Q: The target is a ferritin/DPS domain-containing protein.

Target sequence: MSESGVDTSKKVAHELSKVLADSFTVYQKTHGYHWNVRGPNFRGLHLLLEEQYNEIWTSIDEIAERIRALDQFAPMGNGALGNLTSIKDGDPTLSAPDMLKDLVDGHETAIATLKAAAKVADEAGDLSTADLCTVRITAHEKHRWMLKASLSA

Starting minibinder sequence: SESVYERMERAARRMAEEDGDEDAEFLLYMIQLMNRYGVSDRDLIEYLANGTNPAAKELSRLARQ

Here is the predicted structure of the unmutated complex.
Amino acid sequence: MSESGVDTSKKVAHELSKVLADSFTVYQKTHGYHWNVRGPNFRGLHLLLEEQYNEIWTSIDEIAERIRALDQFAPMGNGALGNLTSIKDGDPTLSAPDMLKDLVDGHETAIATLKAAAKVADEAGDLSTADLCTVRITAHEKHRWMLKASLSA
Amino acid sequence: SESVYERMERAARRMAEEDGDEDAEFLLYMIQLMNRYGVSDRDLIEYLANGTNPAAKELSRLARQ
């Protein structure tokens, strides 16, 4: 396939913009559930979710700056990010188990978006973006494992 | 002398590594996390006591010694 370098960079940046929006949404849901979780496992869940939202938060800057390195603007604002993400807002009234299941679903969606972005980046020869996506997939898979393990406890 | 956290981490690690106990692997992670956040010995013991799997019960028993 033969495309101009600018068109290729725009395609990769668009996929990363969806990744950024998903990452913000999972971050917000994880942080929000950290506030709202209740029940006998409160202490463990409160700390686990804090660990997770901090990790996700630090990744957001890396993703946005990669978009900028491709000479594209990173999306910003609740409206723009909300339109880009496939992940629904959280519900603060859910039980702790349902909050955890909701987060698992969010991570699964983010992983799928990251895999699609990695594929586009790889096809474009953008090894740095593909590597970033792979690193983020590993991190989200670990978060998902910990959330599932918390459901089994 | 060895702290409650040191004893719990050692026991959980042994169970995860020697027995292949996946529940102990998760509990090791949680013990380390709670230690990093400065959770009190009493709250750690209560957390372990609320667990229902055999690893949580054994760790809870050891923590009260």

Every structure and outcome here reflects a model's prediction, not a laboratory measurement.

What happens to predicted affinity when M30->S + V39->E is introduced into the binder? M30 rests on target G44, and V39 on target R43.

A: It falls sharply, and the model finds no reliable binding position. Glycine has no side chain, so serine may leave a gap that methionine filled, though the two mutations can't be separated here.

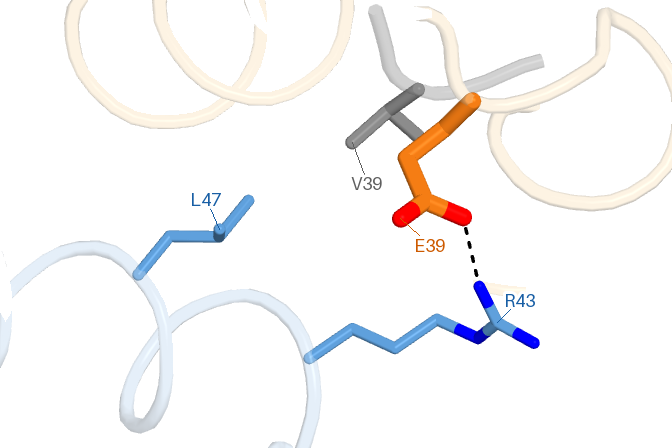
V39->E near target R43 and L47, with the old side chain gray, the new one orange and target residues blue. In every panel, a dashed line is a polar contact in that particular model; the text counts only contacts that most of the models share.

Q: Binder F26 packs against target M146, A149 and S150, and binder L33 against target L47 and E51. Does the F26->M + L33->F variant lose predicted affinity?

A: Yes, a great deal, and its placement becomes uncertain. Both positions stay hydrophobic, so shape may be the issue: methionine lacks the flat ring, and phenylalanine could crowd leucine's space.

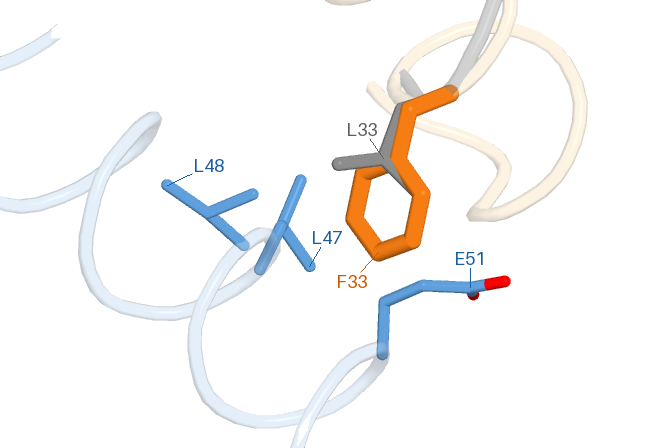
L33->F overlaid on the parent's pose, with target L47, L48 and E51.

Q: Binder Y29 lies against target M146, and binder D43 forms a salt bridge with target R43. Any predicted binding penalty from Y29->L + D43->N?

A: Yes, a large one, with no convincing docked structure. Asparagine removes the salt bridge's negative charge, and leucine gives up a ring beside the methionine. Either could matter.

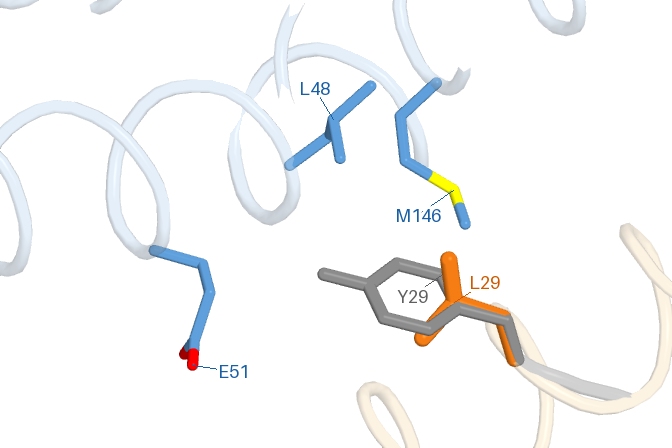
Y29->L overlaid on the parent's pose, with target L48, E51 and M146.

Q: Binder E25 leans on target W145, while F26 and Y29 share target M146. Characterise the effect of E25->I + F26->M + Y29->F.

A: Strongly unfavourable: predicted binding suffers, and the model cannot settle on a pose. F26->M has now appeared in two large losses, which casts suspicion on it without isolating it.

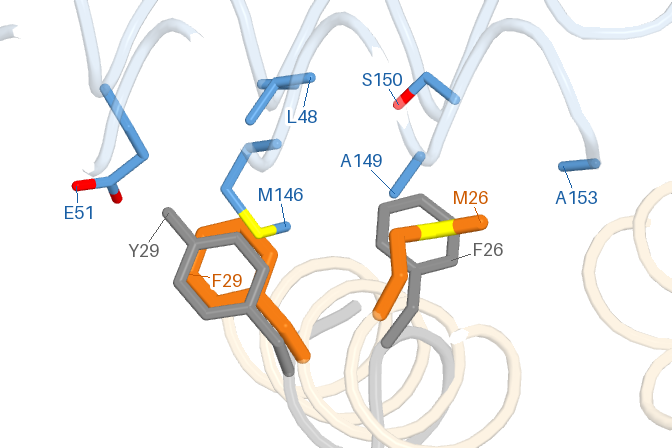
F26->M + Y29->F with target L48, E51, M146, A149, S150 and A153.

Q: Consider Y37->N + N50->G. Binder Y37 packs against target L47 and E50 and hydrogen-bonds to target E51; binder N50 grazes target P40. Does this raise, lower or preserve predicted binding?

A: It roughly preserves it. N37 keeps only the contact with target L47, and G50 brushes target A153. Binder T52 gains a hydrogen bond to the backbone of target S152, while binder M34 leaves target R43. The tyrosine seems dispensable, unless these shifts compensate. The parent sequence stays.

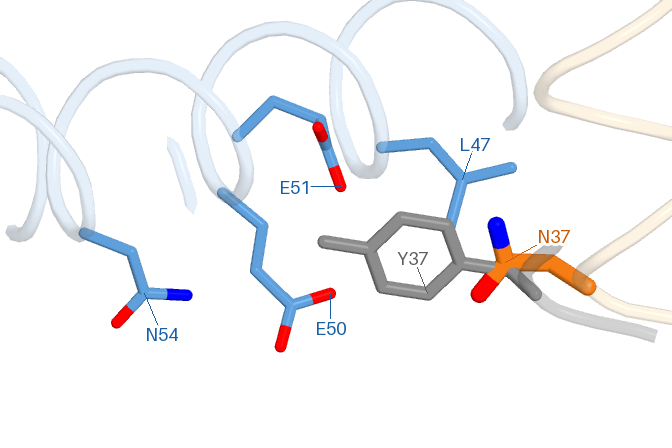
Y37->N with target L47, E50, E51 and N54.

Q: Binder M30 and Y47 both cover target G44. What happens to predicted affinity with M30->S + Y47->L?

A: It drops steeply, and no trustworthy pose emerges. Both side chains shrink, and both designs with M30->S fare badly, suggesting that the surface over this glycine needs bulk from the binder.

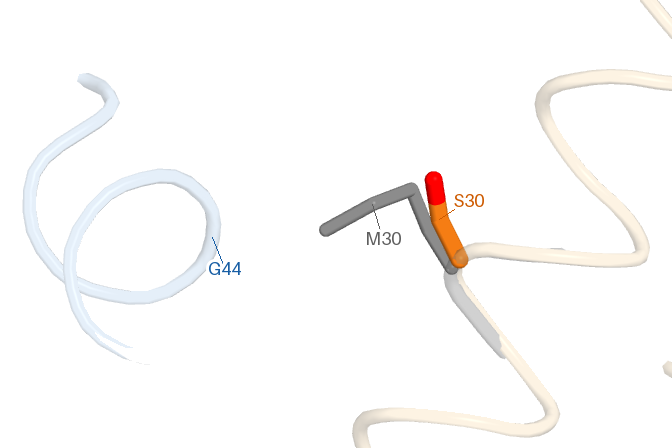
M30->S overlaid on the parent's pose, with target G44.

Q: Binder D23 has no consistent target contact, and Y37 touches target L47, E50 and E51. Does the D23->M + Y37->K variant lose predicted affinity?

A: No, it gains affinity in the prediction and becomes the parent sequence. M23 packs against A149, S152 and A153 at the target chain's end. K37 still rests on target L47 and forms a salt bridge with target E51. Methionine plausibly suits those small residues, while lysine offers both a hydrocarbon stem and a complementary charge. Either may drive the gain.

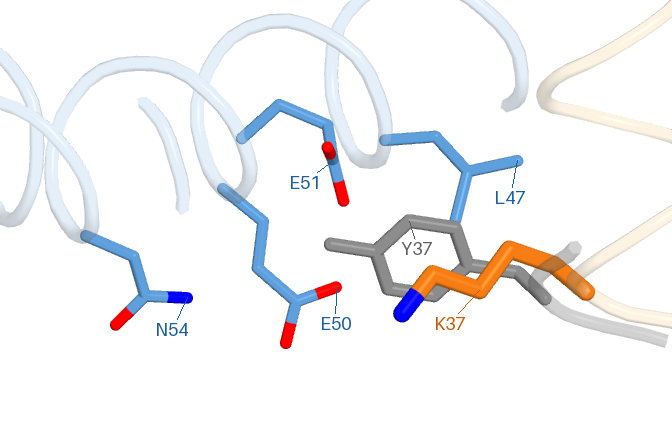
Y37->K with target L47, E50, E51 and N54.

Q: In this parent, binder E22 hydrogen-bonds to target W145, and Y47 covers target G44. Any predicted penalty from E22->Q + Y47->A?

A: Yes, a penalty. Q22 only skims the tryptophan, and A47 makes no lasting contact. Glutamine is probably a weaker acceptor for the tryptophan's NH, and alanine seems too short to reach the glycine.

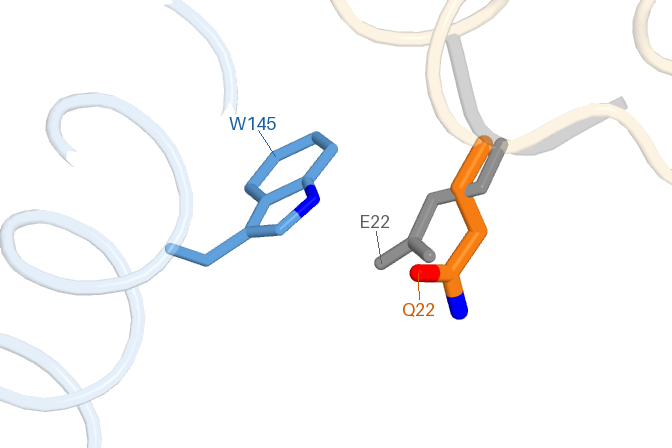
E22->Q with target W145.

Q: Binder E25 packs against target W145, N50 hydrogen-bonds to the backbone of target P40, and G51 grazes target A153. Characterise the effect of E25->D + N50->M + G51->R.

A: Unfavourable: predicted binding suffers. D25 still meets target W145, M50 packs against target P40, and R51 hydrogen-bonds to target N41. The contacts don't readily explain the loss, though giving up the bond to the backbone or the glycine's loop flexibility could contribute.

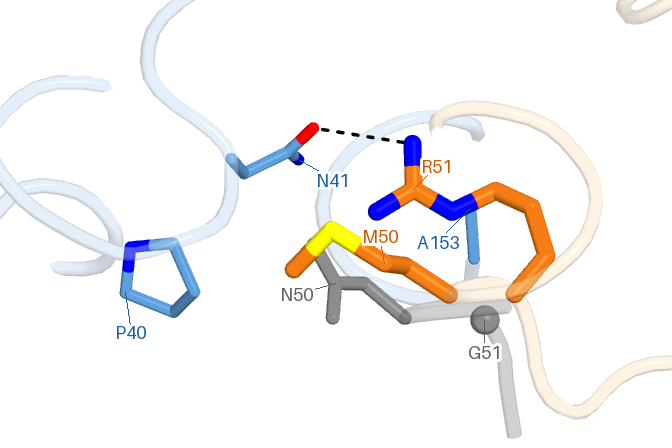
N50->M + G51->R with target P40, N41 and A153.

Q: Consider E22->I + F26->N. Binder E22 hydrogen-bonds to target W145, and F26 sits on target M146, A149 and S150. Does this raise, lower or preserve predicted binding?

A: It lowers it greatly, leaving the binder without a dependable placement. Isoleucine's side chain cannot hydrogen-bond, and small, polar asparagine is probably a poor cover for a largely hydrophobic patch.

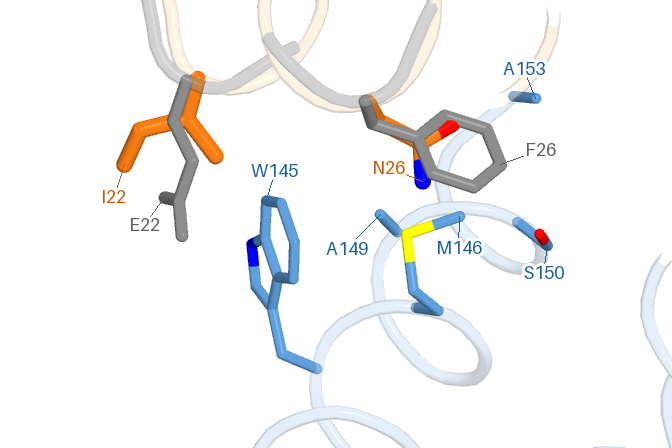
E22->I + F26->N with target W145, M146, A149, S150 and A153.

Q: Binder V39 now only brushes target R43 and L47, and binder N53 just reaches target S152 and A153. What happens to predicted affinity with V39->E + N53->S?

A: It rises, and this design becomes the parent sequence. E39 forms a salt bridge with target R43 and packs against target L47. S53 nestles against target A153, and both it and binder T52 make backbone-to-backbone hydrogen bonds with that residue. Binder D43 also adds packing against the arginine. A second acid and a closer-fitting loop could both help. V39->E's showing here points to M30->S as the likelier problem in the first design, although the parent differs.

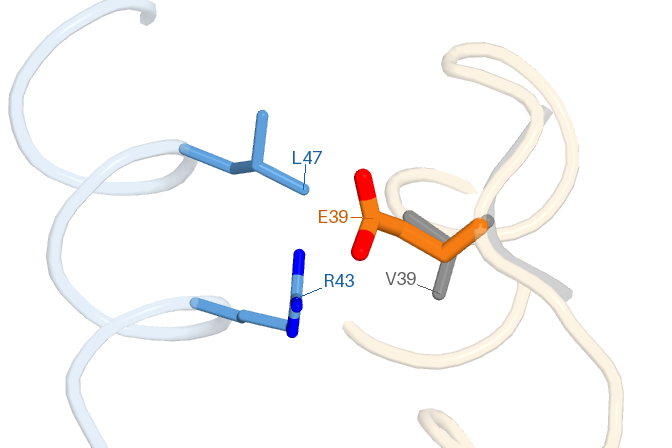
V39->E with target R43 and L47.

Q: Binder M34 has only a glancing contact with target L47, and M8 and I45 have no steady ones. Does the M8->A + M34->F + I45->K variant lose predicted affinity?

A: No, it is predicted to gain, and all three mutations enter the parent sequence. F34 packs against target R43, G44 and L47, and binder E39 adds packing against that arginine. The ring plausibly fills more of the space beside the glycine. A8 and K45 stay off the interface but could contribute through the binder's fold.

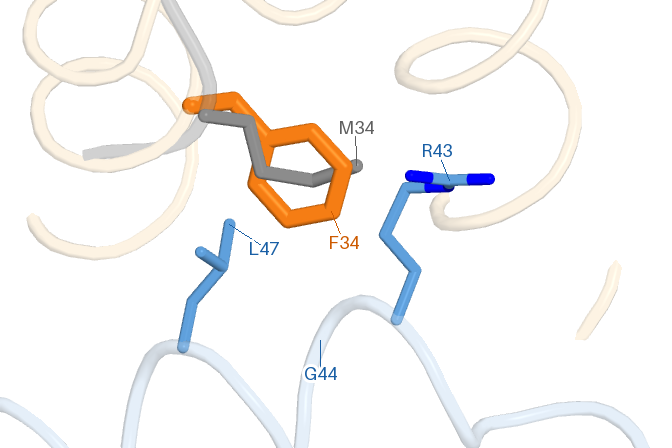
M34->F with target R43, G44 and L47.

Q: Binder K37 rests on target L47 and now forms salt bridges with target E50 and E51; Q32 has no regular contact. Any predicted penalty from Q32->R + K37->N?

A: None to speak of, and no bonus either, so the parent sequence stays. R32 remains off the target, N37 keeps only target L47, and binder E39 loses its packing against target R43. The lysine's salt bridges seem to add little, perhaps because water competes for them. Tyrosine, lysine and asparagine all keep the leucine contact.

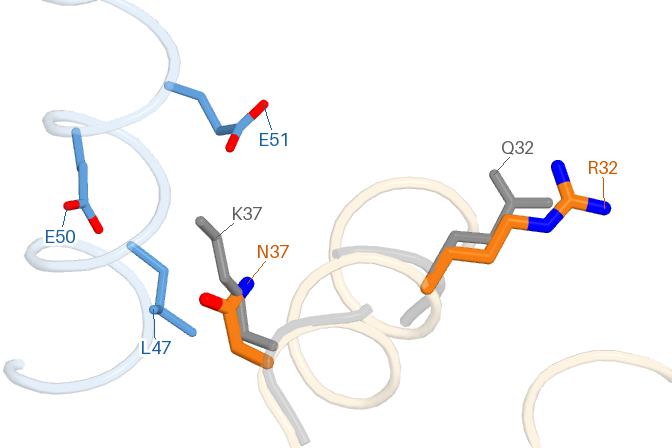
Q32->R + K37->N with target L47, E50 and E51.

Q: Binder E25 grazes target W145, while binder D43 packs against target R43 and forms a salt bridge with it. Characterise the effect of E25->V + D43->E.

A: Very unfavourable: predicted binding suffers and the pose becomes unreliable. Glutamate keeps the charge, but its extra length may misplace it. Alternatively, valine, a poor helix former, may unsettle the binder's second helix.

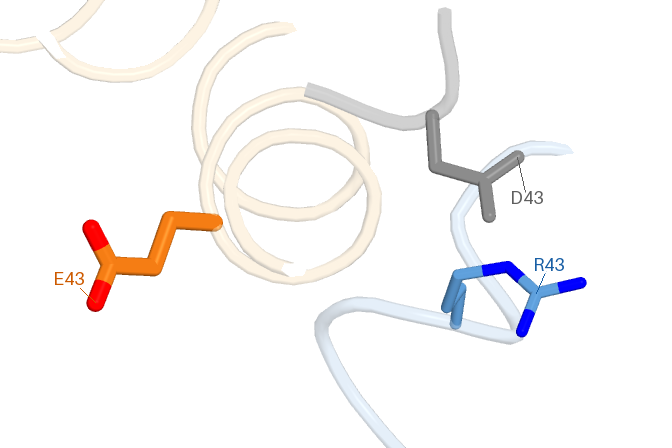
D43->E overlaid on the parent's pose, with target R43.

Q: Consider M23->N + K57->E. Binder M23 packs against target A149, S152 and A153, and K57 has no persistent contact. Does this raise, lower or preserve predicted binding?

A: It lowers it. N23 only grazes target S152 and A153, and E57 stays away. Binder F26 and L27 pick up target A153, but binder E22 loses its hold on target W145, and binder S53 loses its backbone-to-backbone bond with target A153. Methionine may help seat this whole end of the interface, though the charge reversal could also matter.

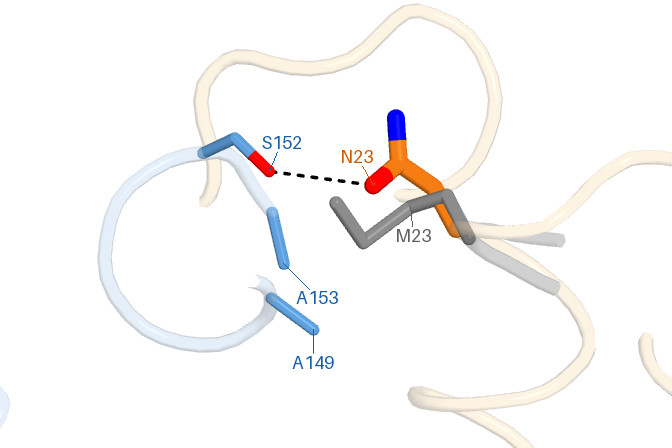
M23->N with target A149, S152 and A153.

Q: Binder E25 brushes target W145, and F26 spans target W145, M146, A149 and S150. What happens to predicted affinity with E25->Y + F26->G?

A: It falls a long way. Y25 packs against the tryptophan, but G26 hardly reaches target M146 and A149. Binder E22 loses target W145, and binder M23 loses target A149. Glycine probably leaves a cavity and loosens the helix, which a neighbouring ring does not make up for.

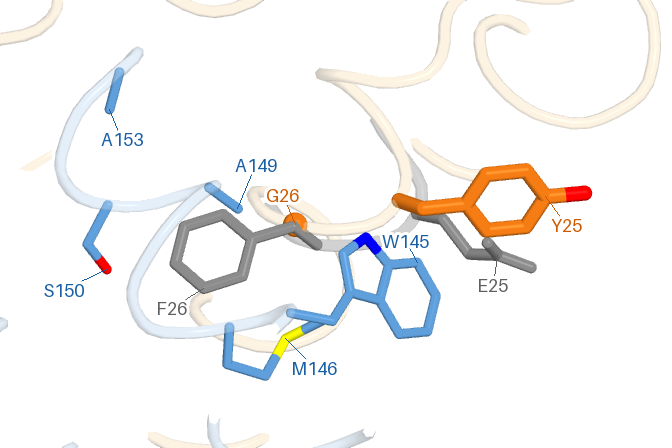
E25->Y + F26->G with target W145, M146, A149, S150 and A153.

Q: Which design is best overall?

A: The one carrying M8->A + D23->M + M34->F + Y37->K + V39->E + I45->K + N53->S. It is predicted to bind far better than the start, with a confidently modelled interface.

Its sequence: SESVYERAERAARRMAEEDGDEMAEFLLYMIQLFNRKGESDRDLKEYLANGTSPAAKELSRLARQ

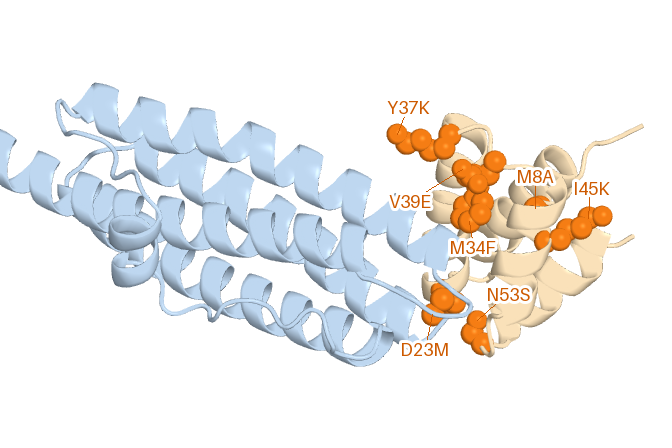
The final complex, with the target pale blue, the binder pale orange and side chains that differ from the start as orange spheres.

Q: What does this target want from a binder?

A: The predictions favor broad hydrophobic cover on two patches, though mutations always come in groups, so individual roles are inferred. Target W145, M146, A149 and S150 suit an aromatic ring at binder position 26, flanked by binder Y29 and by M23, which reaches target A153. Target G44 and L47 suit the bulk of binder M30, L33, F34 and Y47.

Around these patches, the predictions favor binder acids D43 and E39 at target R43, binder E22 at target W145, and a small S53 that lets the loop hydrogen-bond to the backbone of target A153. Binder N50 bonds to the backbone of target P40. Binder R36 and K37 pair with target E51, although position 37 also tolerates asparagine.

The changes to avoid are those that accompany predicted losses: replacing binder F26, shrinking binder M23, M30 or Y47, removing the acid at binder 22, and altering binder D43, even to glutamate.